The target is a plasmid stabilization system protein from Flavobacterium psychrophilum. Its site spans helices and neighboring loops, with a basic patch facing the antibody Fv's VH domain and an aromatic patch facing VL.

Target sequence: MKHELIIKEEASLEIIESYLFYESKSIGLGERFLNNPDDYFNRIQNFPEHYQIKRKPYREAFVKKFPFVIVYEISENEVIVYAVFHSSRNPSEKP

Starting Fv: VH: EVQLVQSGAEVKKPGESLKISCKGSGYTFTEYIIGWVRQMPGKGLEWMGDIDPSYSETYYSEKFKVQVTISADKSISTAYLQWSSLKASDTAMYYCARDEGRGGIGMDYWGQGTLVTVSS VL: DIVMTQTPLSLSVTPGQPASISCRSSQSLEDMEGNDRLHWYLQKPGQSPQLLIYEASNRYEGVPDRFSGSGSGTDFTLKISRVEAEDVGVYYCMQMIALEDTFGQGTKVEIK

In silico complex, binder last:
């Protein structure tokens, strides 16, 4: 069965900020950005152990086309998303 | 040595199907995006779309998304570009290129090109 | 849709003289970290394109230092300090901030 998806408030705000940034560049680009994270969230819910553990207990899924990293962990029947940030951001900004 | 080797030139008639290939070597194929670029005779470069072969995630130019299909077989480090029904206007040179994706420096290695000629 | 406009479309240069190519985008190419997602390519006659400059100003490995890139936001310039015979070809700028990457029209550089 599919894991429950929990997106922490900080990650939700980061997604909104990124959406607004891309939408300001071109109408509809924010929506295309959201479609990429949605694909990865669905993949993470179905195959949560697919991505490598980078710093225990956190795993990282990369969004190559919009160079973002999704940081999450698996807790029982839940997938908890802590951050969605640009891949070249300073690692100290991760949870 | 990083190389992208494309399939050979094609001469086709309108309405025929075609699938051309791009084989990567000298690097870990699934760590990079493969992009496809069209160059019509005497014209500039046009980005058609790309694929992340890790999960077969494709992105298309709006101009091309109903005209071509991009795919990959990561087990043989090969990306594909295909048409179900060619038109004379598809006559062009087609390049594949490797793209790092993350923090992108652009398309750093390019294939040699595949010339596709569609004539009646 | 981000439009990339190059000027001039053709440039005829005396060997050893400088050349300058302009690329203008319809929207800022600056990403969330302040990097300009603008790249320059050269296509020599009969060859595949090759990367010259990435992120507006960084020379790709093996590119001679007579090539330099500058600019930010919407206005970018590629300069060749002294044009050599091997620099003949078509130069393209390309943006990678949007989902759909787009090239400029190209600038043909010739030796006169």
């Amino acid at each position: 069965m599919k894991h429950e998806l929990i997106i922490k408030e900080e990650a939700s705000l980061e997604i909104i900020e990124s959406y607004l940034f891309y939408e300001s560049k071109s109408i509809g680009l924010g929506e295309r950005f959201l479609n990429n994270p949605d694909d990865y969230f669905n993949r993470i819910q179905n195959f949560p152990e697919h991505y490598q553990i980078k710093r225990k207990p956190y795993r990282e899924a990369f969004v190559k086309k919009f160079p973002f990293v999704i940081v999450y962990e698996i807790s029982e029947n839940e997938v908890i998303v802590y951050a969605v940030f640009h891949s070249s951001r300073n690692p100290s900004e991760k949870p | 040595e990083v190389q992208l080797v494309q399939s050979g030139a094609e001469v086709k008639k309108p309405g025929e199907s075609l699938k051309i290939s791009c084989k990567g070597s000298g690097y870990t194929f699934t760590e990079y995006i493969i992009g496809w670029v069209r160059q019509m005779p005497g014209k500039g470069l046009e980005w058609m779309g790309d694929i992340d072969p890790s999960y077969s995630e494709t992105y298309y130019s709006e101009k091309f998304k109903v005209q071509v299909t991009i795919s990959a077989d990561k087990s043989i480090s090969t990306a594909y570009l295909q048409w179900s029904s060619l038109k004379a206007s598809d006559t062009a040179m087609y390049y594949c290129a490797r793209d790092e994706g993350r923090g992108g420096i652009g398309m750093d290695y390019w294939g040699q090109g595949t010339l596709v000629t569609v004539s009646s | 849709d981000i439009v990339m406009t190059q000027t001039p479309l053709s440039l005829s240069v005396t060997p050893g003289q400088p050349a300058s190519i302009s690329c203008r985008s319809s929207q800022s190419l600056e990403d969330m970290e302040g990097n300009d997602r603008l790249h320059w390519y050269l296509q020599k006659p009969g060859q595949s394109p090759q990367l010259l400059i990435y992120e507006a100003s960084n020379r790709y490995e093996g590119v001679p230092d007579r090539f330099s890139g500058s600019g930010s936001g919407t206005d970018f310039t590629l300069k060749i300090s002294r044009v050599e015979a091997e620099d003949v070809g078509v130069y393209y700028c390309m943006q990678m901030i949007a989902l759909e990457d787009t090239f400029g029209q190209g600038t043909k550089v010739e030796i006169k």

All structures and outcomes here are computed rather than measured, with each ranking reflecting how a structure prediction model rates the interface. Numbering is sequential along each chain, and residues without a VH or VL label belong to the target.

## Variant 1: VL 31 and 32

VL changes D to Y at position 31, which grazes F21 and H86, and M to Q at position 32, which rests against E17, S18, F21 and F68. The variant ranks about level with the start, which remains the parent sequence. In a different pose, VL Y31 brushes K25 and L29 while VL Q32 lies against F21, so the rearrangement may offset the lost methionine contacts.

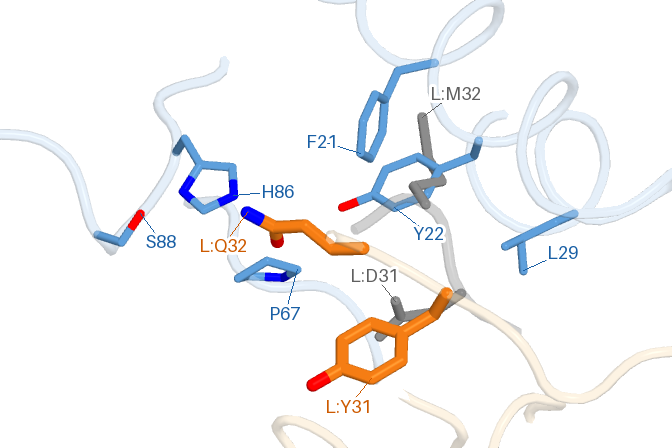
VL D to Y at position 31 and M to Q at position 32 near F21, L29 and H86, with the old binder laid onto the new pose (old side chains gray, new orange, target blue). These views use one predicted model apiece and draw its polar contacts as dashes; a bond that most other predictions lack is treated as absent in the text.

## Variant 2: VH 55 and VL 31

Y to R at VH position 55 accompanies D to T at VL position 31. The tyrosine contacts R43, H50 and Y51, hydrogen bonding to H50; the aspartate skims F21 and H86. This pair ranks worse and yields no reliable pose. Arginine beside R43 may be repelled, though neither substitution is isolated.

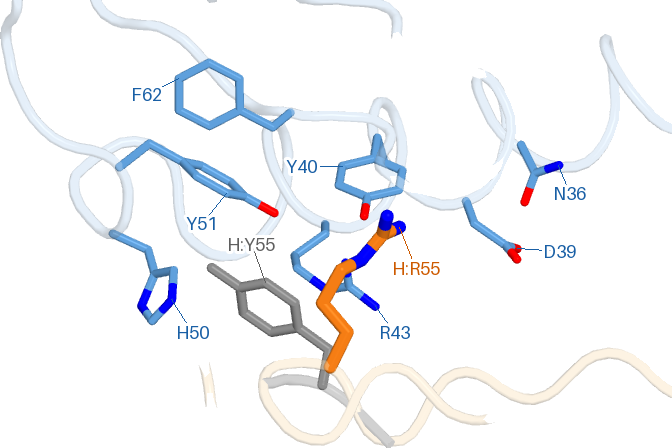
VH Y to R at position 55, overlaid on the earlier pose near R43, H50 and Y51.

## Variant 3: VL 98

A to G at VL position 98 removes a methyl group from a residue that only brushes L29. The ranking holds steady. Glycine lightly touches S26 and L29, and neighboring VL L99 trades packing against K65 and F66 for a backbone hydrogen bond to R32, perhaps an even exchange.

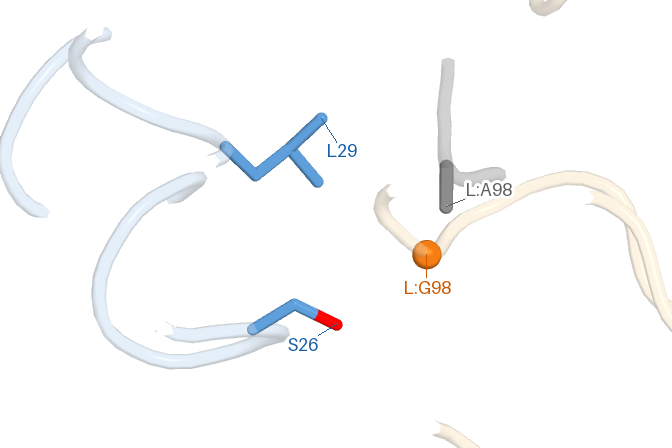
VL A to G at position 98, beside S26 and L29.

## Variant 4: VH 102 and VL 32

R to Y at VH position 102, which leans on F62, comes with M to F at VL position 32, seated among E17, S18, F21 and F68. The result ranks worse, without a dependable pose. A rigid ring may fit less easily than flexible methionine or glutamine, but the tyrosine could also be responsible.

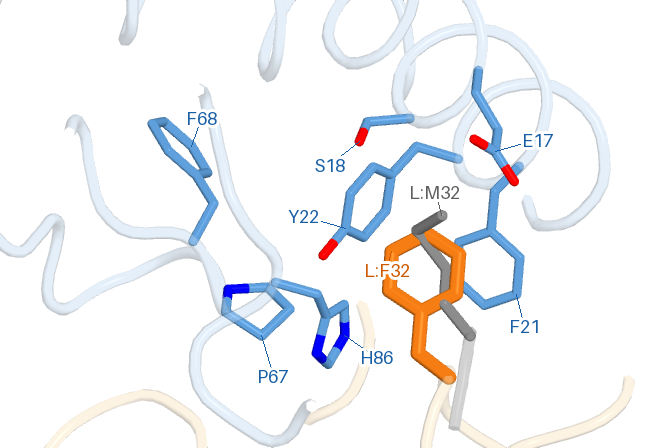
VL M to F at position 32, among E17, S18, F21 and F68.

## Variant 5: VL 30 and 100

VL changes E to Q at positions 30 and 100. The first glutamate skims F21 and K25, and the second forms a salt bridge with R32. The ranking is essentially unchanged. VL Q30 grazes F21 and VL Q100 grazes R32, suggesting that this salt bridge is dispensable.

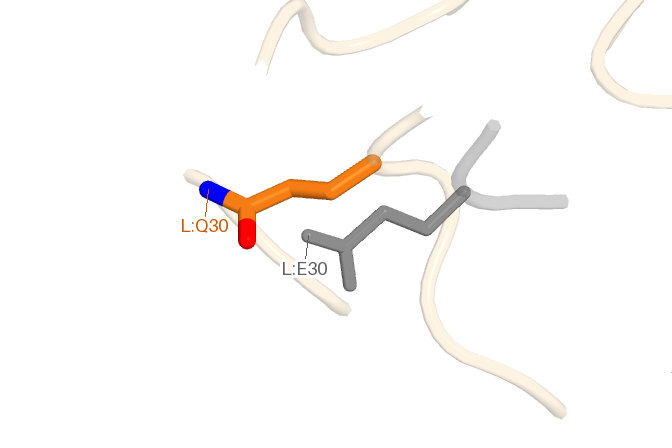
VL E to Q at position 30, with no target residue near enough to draw.

## Variant 6: VH 50 and VL 33

Two charges reverse: D to K at VH position 50, which pairs with K65, and E to R at VL position 33, which contacts H86 and hydrogen bonds to S88. The variant ranks worse, and its placement is uncertain. Repulsion between VH K50 and K65 is plausible, although the arginine may contribute.

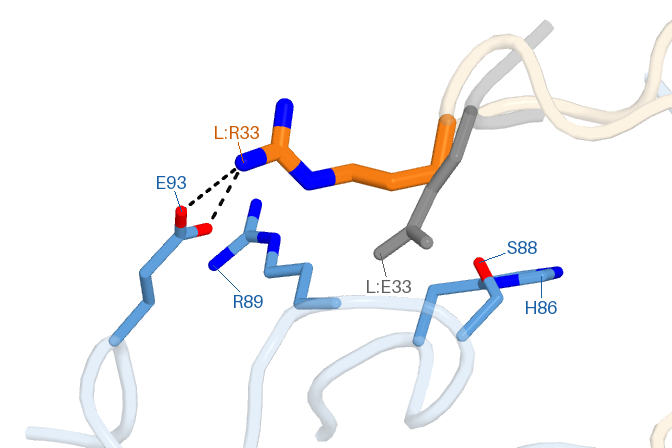
VL E to R at position 33, near H86, S88 and R89.

## Variant 7: VH 102 and VL 33

R to E at VH position 102 replaces the contact with F62, and E to S at VL position 33 shortens the partner of H86 and S88. Together they rank alongside the parent sequence. VH E102 packs against Y22 and P67, with a hydrogen bond to Y22 and another between its backbone and that of K64. VL S33 hydrogen bonds to H86. These gains may simply balance the contacts given up.

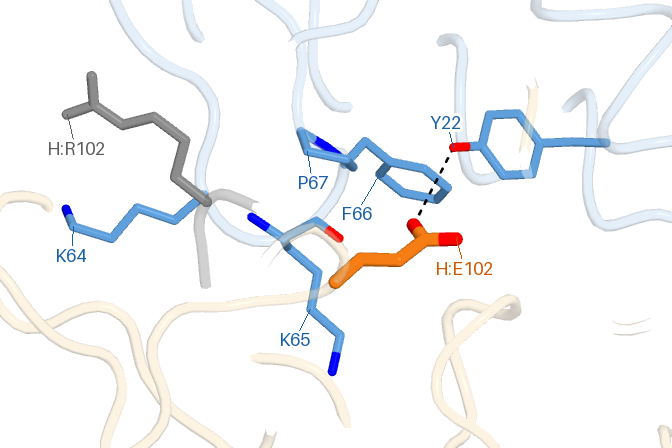
VH R to E at position 102 near Y22, K64 and P67, with the old binder laid onto the new pose.

## Variant 8: VL 31 and 101

VL takes D to W at position 31, lightly touching F21 and H86, and D to E at position 101, salt-bridged to K65. The combination ranks worse. Either larger side chain might crowd the interface, but there is no trustworthy pose to explain the result.

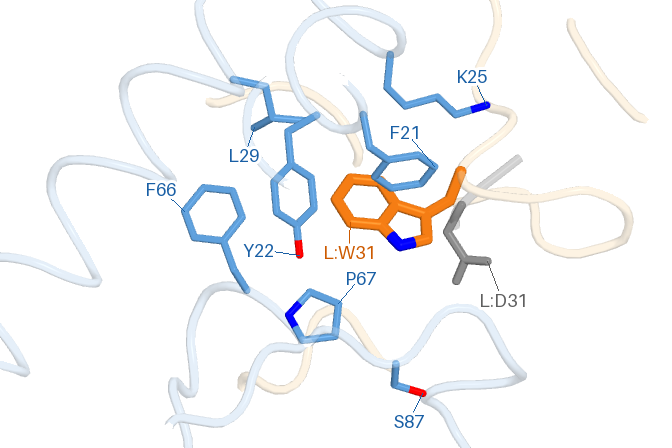
VL D to W at position 31, near F21, Y22, K25 and L29.

## Variant 9: VL 99

L to K at VL position 99 replaces a leucine nestled against R32, K65 and F66. On its own, this substitution ranks worse. No pose is well defined, but the likely problem is a positive charge placed between R32 and K65.

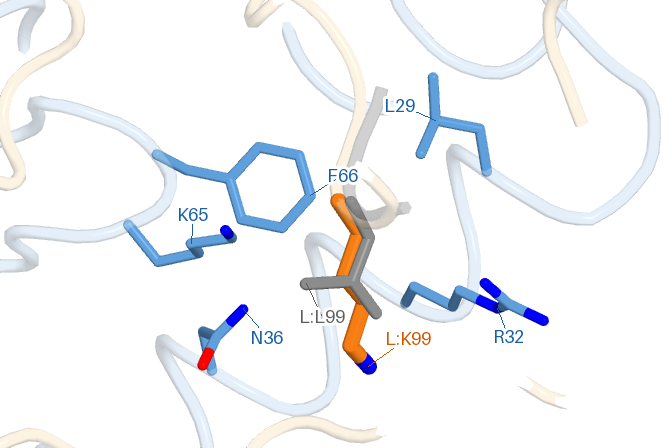
VL L to K at position 99, overlaid on the earlier pose near R32, K65 and F66.

## Variant 10: VH 55 and 57

VH changes Y to F at position 55, which contacts R43, H50 and Y51, and E to K at position 57, which hydrogen bonds to Y40 and pairs with R43. This variant ranks better and becomes the parent sequence.

Lacking the hydroxyl, VH F55 settles against D39, Y40 and R43. VH K57 forms a salt bridge with D39 and a hydrogen bond to the N35 backbone. Both appear to suit this helix, with lysine exploiting an acid on an otherwise basic surface, but their contributions cannot be separated.

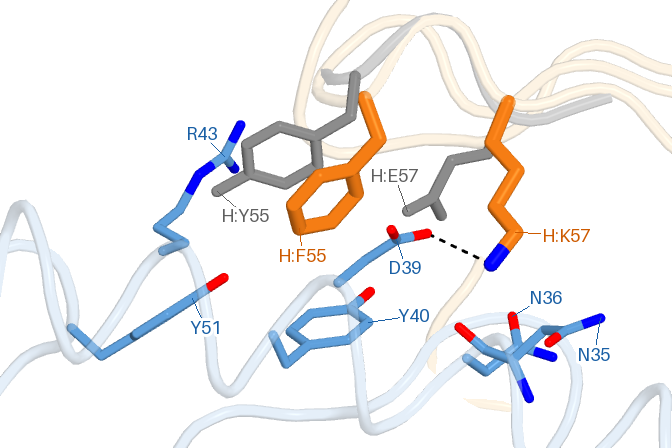
VH Y to F at position 55 and E to K at position 57 near N35, D39, Y40 and R43, with the old binder laid onto the new pose.

## Variant 11: VH 109

Y to S at VH position 109 alters a CDR-H3 residue with no persistent target contact. The variant ranks about even with the new parent sequence. Serine makes no lasting contact either, which probably explains the indifference.

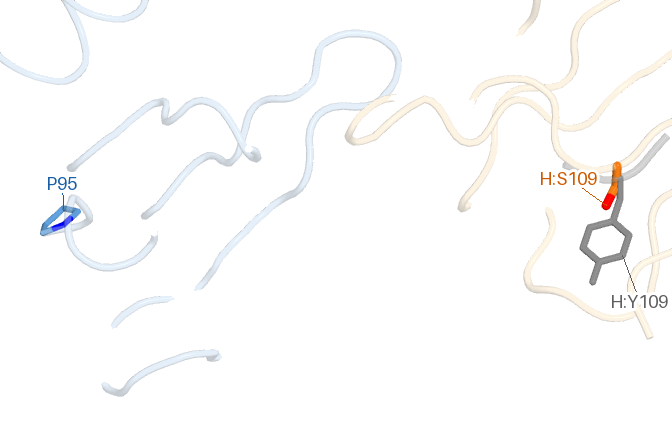
VH Y to S at position 109, shown with P95.

## Variant 12: VH 31

E to D at VH position 31 shortens an acid that just reaches K64. Little changes in the ranking. Aspartate keeps both the charge and the glancing contact, so length seems unimportant here.

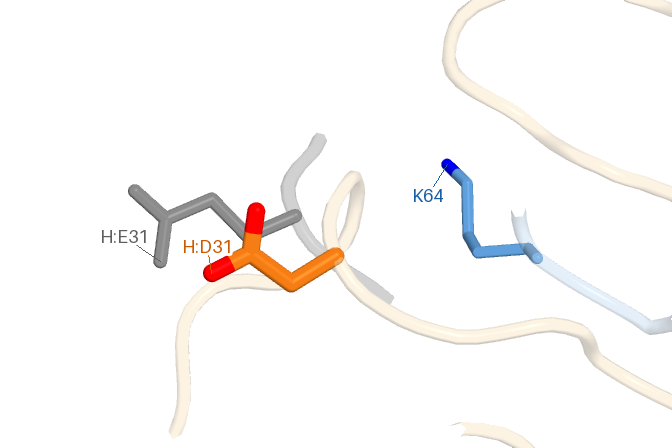
VH E to D at position 31, beside K64.

## Variant 13: VL 99

L to G at VL position 99 removes the side chain lying against L29, R32, K65 and F66. The ranking stays about the same. Glycine only brushes the first three, and VL D101 loses its salt bridge to K65, while VH Y59 gains packing there. This suggests that lysine's earlier penalty comes from what it introduces, more than from losing leucine.

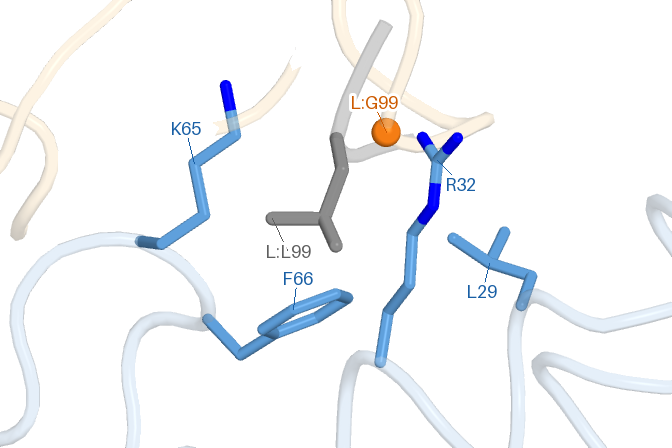
VL L to G at position 99, near L29, R32, K65 and F66.

## Variant 14: VH 59

Y to T at VH position 59 replaces a hydrogen-bond partner of N36. Variant and parent sequence rank similarly. Threonine has no stable contact with the target, so that bond appears to contribute little.

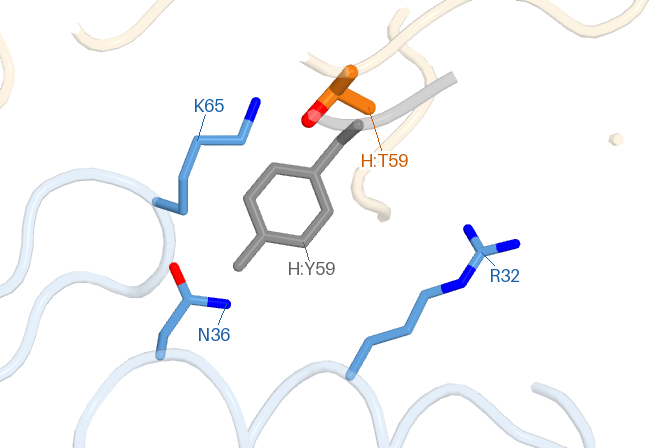
VH Y to T at position 59, near R32, N36 and K65.

## Variant 15: VL 99

L to I at VL position 99 moves the branch point of the side chain touching L29, R32, K65 and F66. The outcome is roughly a tie, and leucine stays. Isoleucine keeps those partners and adds a backbone hydrogen bond to K65, while VL D101 loses its salt bridge. The position seems to accept uncharged residues of varied shape.

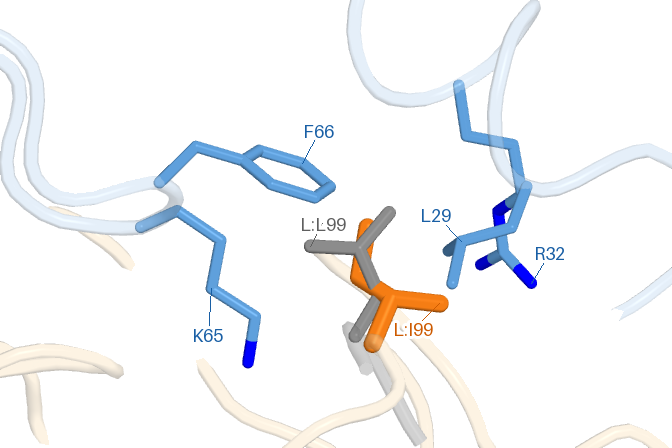
VL L to I at position 99, among L29, R32, K65 and F66.

## Variant 16: VL 33

E to S at VL position 33 now comes alone, replacing a glutamate that rests on H86. It ranks better and is carried forward. Serine hydrogen bonds to H86 and packs against S88, while the VH S54 side chain switches its hydrogen bond from K64 to R43. A small hydroxyl probably fits this spot more neatly than a long acid. In variant 7, the accompanying substitution or the different parent sequence may mask that benefit.

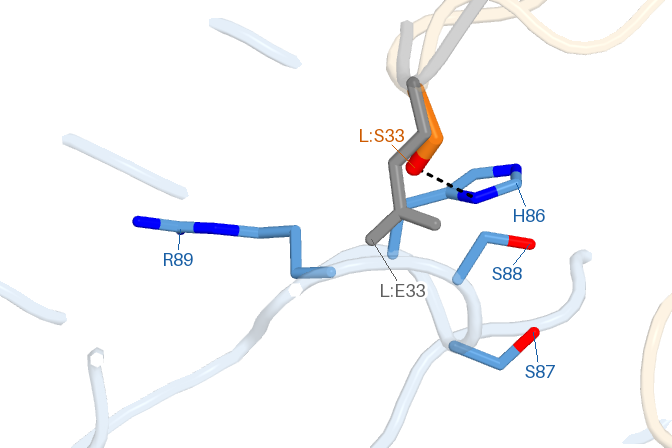
VL E to S at position 33, beside H86 and S88.

## Variant 17: VH 54 and VL 98

S to D at VH position 54, which hydrogen bonds to R43, joins A to G at VL position 98, which grazes L29. The pair ranks better, and both enter the parent sequence.

VH D54 forms salt bridges with both R43 and K64, whereas VL G98 only skims S26 and L29. Placing an acid between two basic residues is the likelier source of the gain, since the glycine alone is neutral in variant 3, though on an earlier parent sequence.

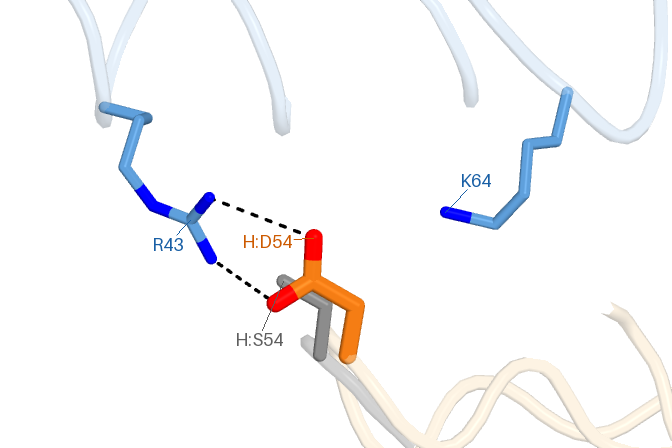
VH S to D at position 54, with R43 and K64.

## Variant 18: VH 54 and 55

VH changes D to T at position 54, which bridges R43 and K64, and F to L at position 55, which lies against D39, Y40 and R43. This variant ranks far worse and is not kept. VH T54 merely packs against R43, VH L55 retains the ring's partners, and VH K74 comes close to the like-charged R43. Losing the salt bridges probably matters, although leucine may also cover the helix less well.

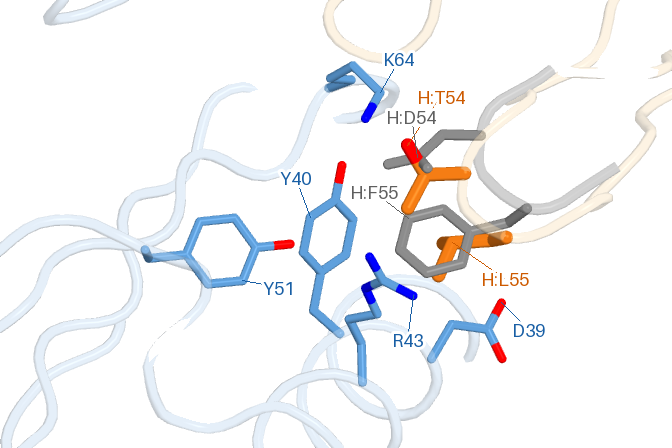
VH D to T at position 54 and F to L at position 55, near D39, Y40, R43 and K64.

## The resulting design

Variant 17 is the best overall and ranks far better than the start, with moderate confidence in its predicted interface. It carries VH D54, F55 and K57, together with VL S33 and G98.

Final Fv: VH: EVQLVQSGAEVKKPGESLKISCKGSGYTFTEYIIGWVRQMPGKGLEWMGDIDPDFSKTYYSEKFKVQVTISADKSISTAYLQWSSLKASDTAMYYCARDEGRGGIGMDYWGQGTLVTVSS VL: DIVMTQTPLSLSVTPGQPASISCRSSQSLEDMSGNDRLHWYLQKPGQSPQLLIYEASNRYEGVPDRFSGSGSGTDFTLKISRVEAEDVGVYYCMQMIGLEDTFGQGTKVEIK

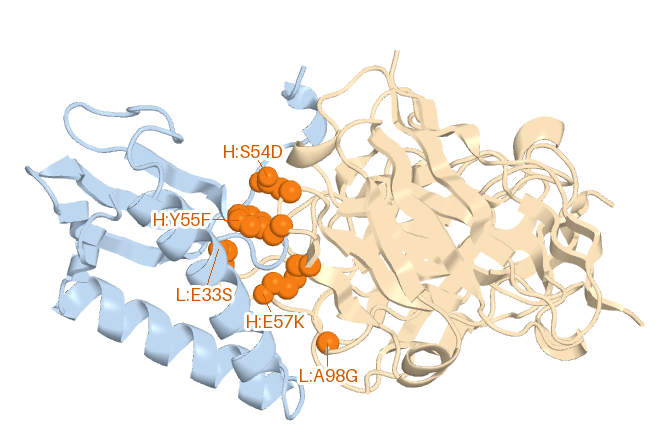
The whole final complex, with the target pale blue, the binder pale orange and side chains that differ from the start as orange spheres.

The predictions favor an acidic CDR-H2 against the basic patch: VH D50 meets K65, VH D52 meets K64, and VH D54 spans R43 and K64. Beside these, they favor an aromatic ring at VH 55 paired with a lysine at VH 57 that reaches D39. On the aromatic side, the preferred arrangement is a flexible residue at VL 32 against F21 and a small hydrogen-bonding one at VL 33 against H86. VH 31, 59 and 109 and VL 30 and 100 tolerate the substitutions tried, and VL 99 accepts glycine or isoleucine.

The clearest things to avoid are lysine at VL 99 and giving up the VH 54 acid and VH 55 ring together. Paired substitutions also argue, less firmly, against positive charge at VH 50, VH 55 or VL 33, tryptophan at VL 31 and phenylalanine at VL 32.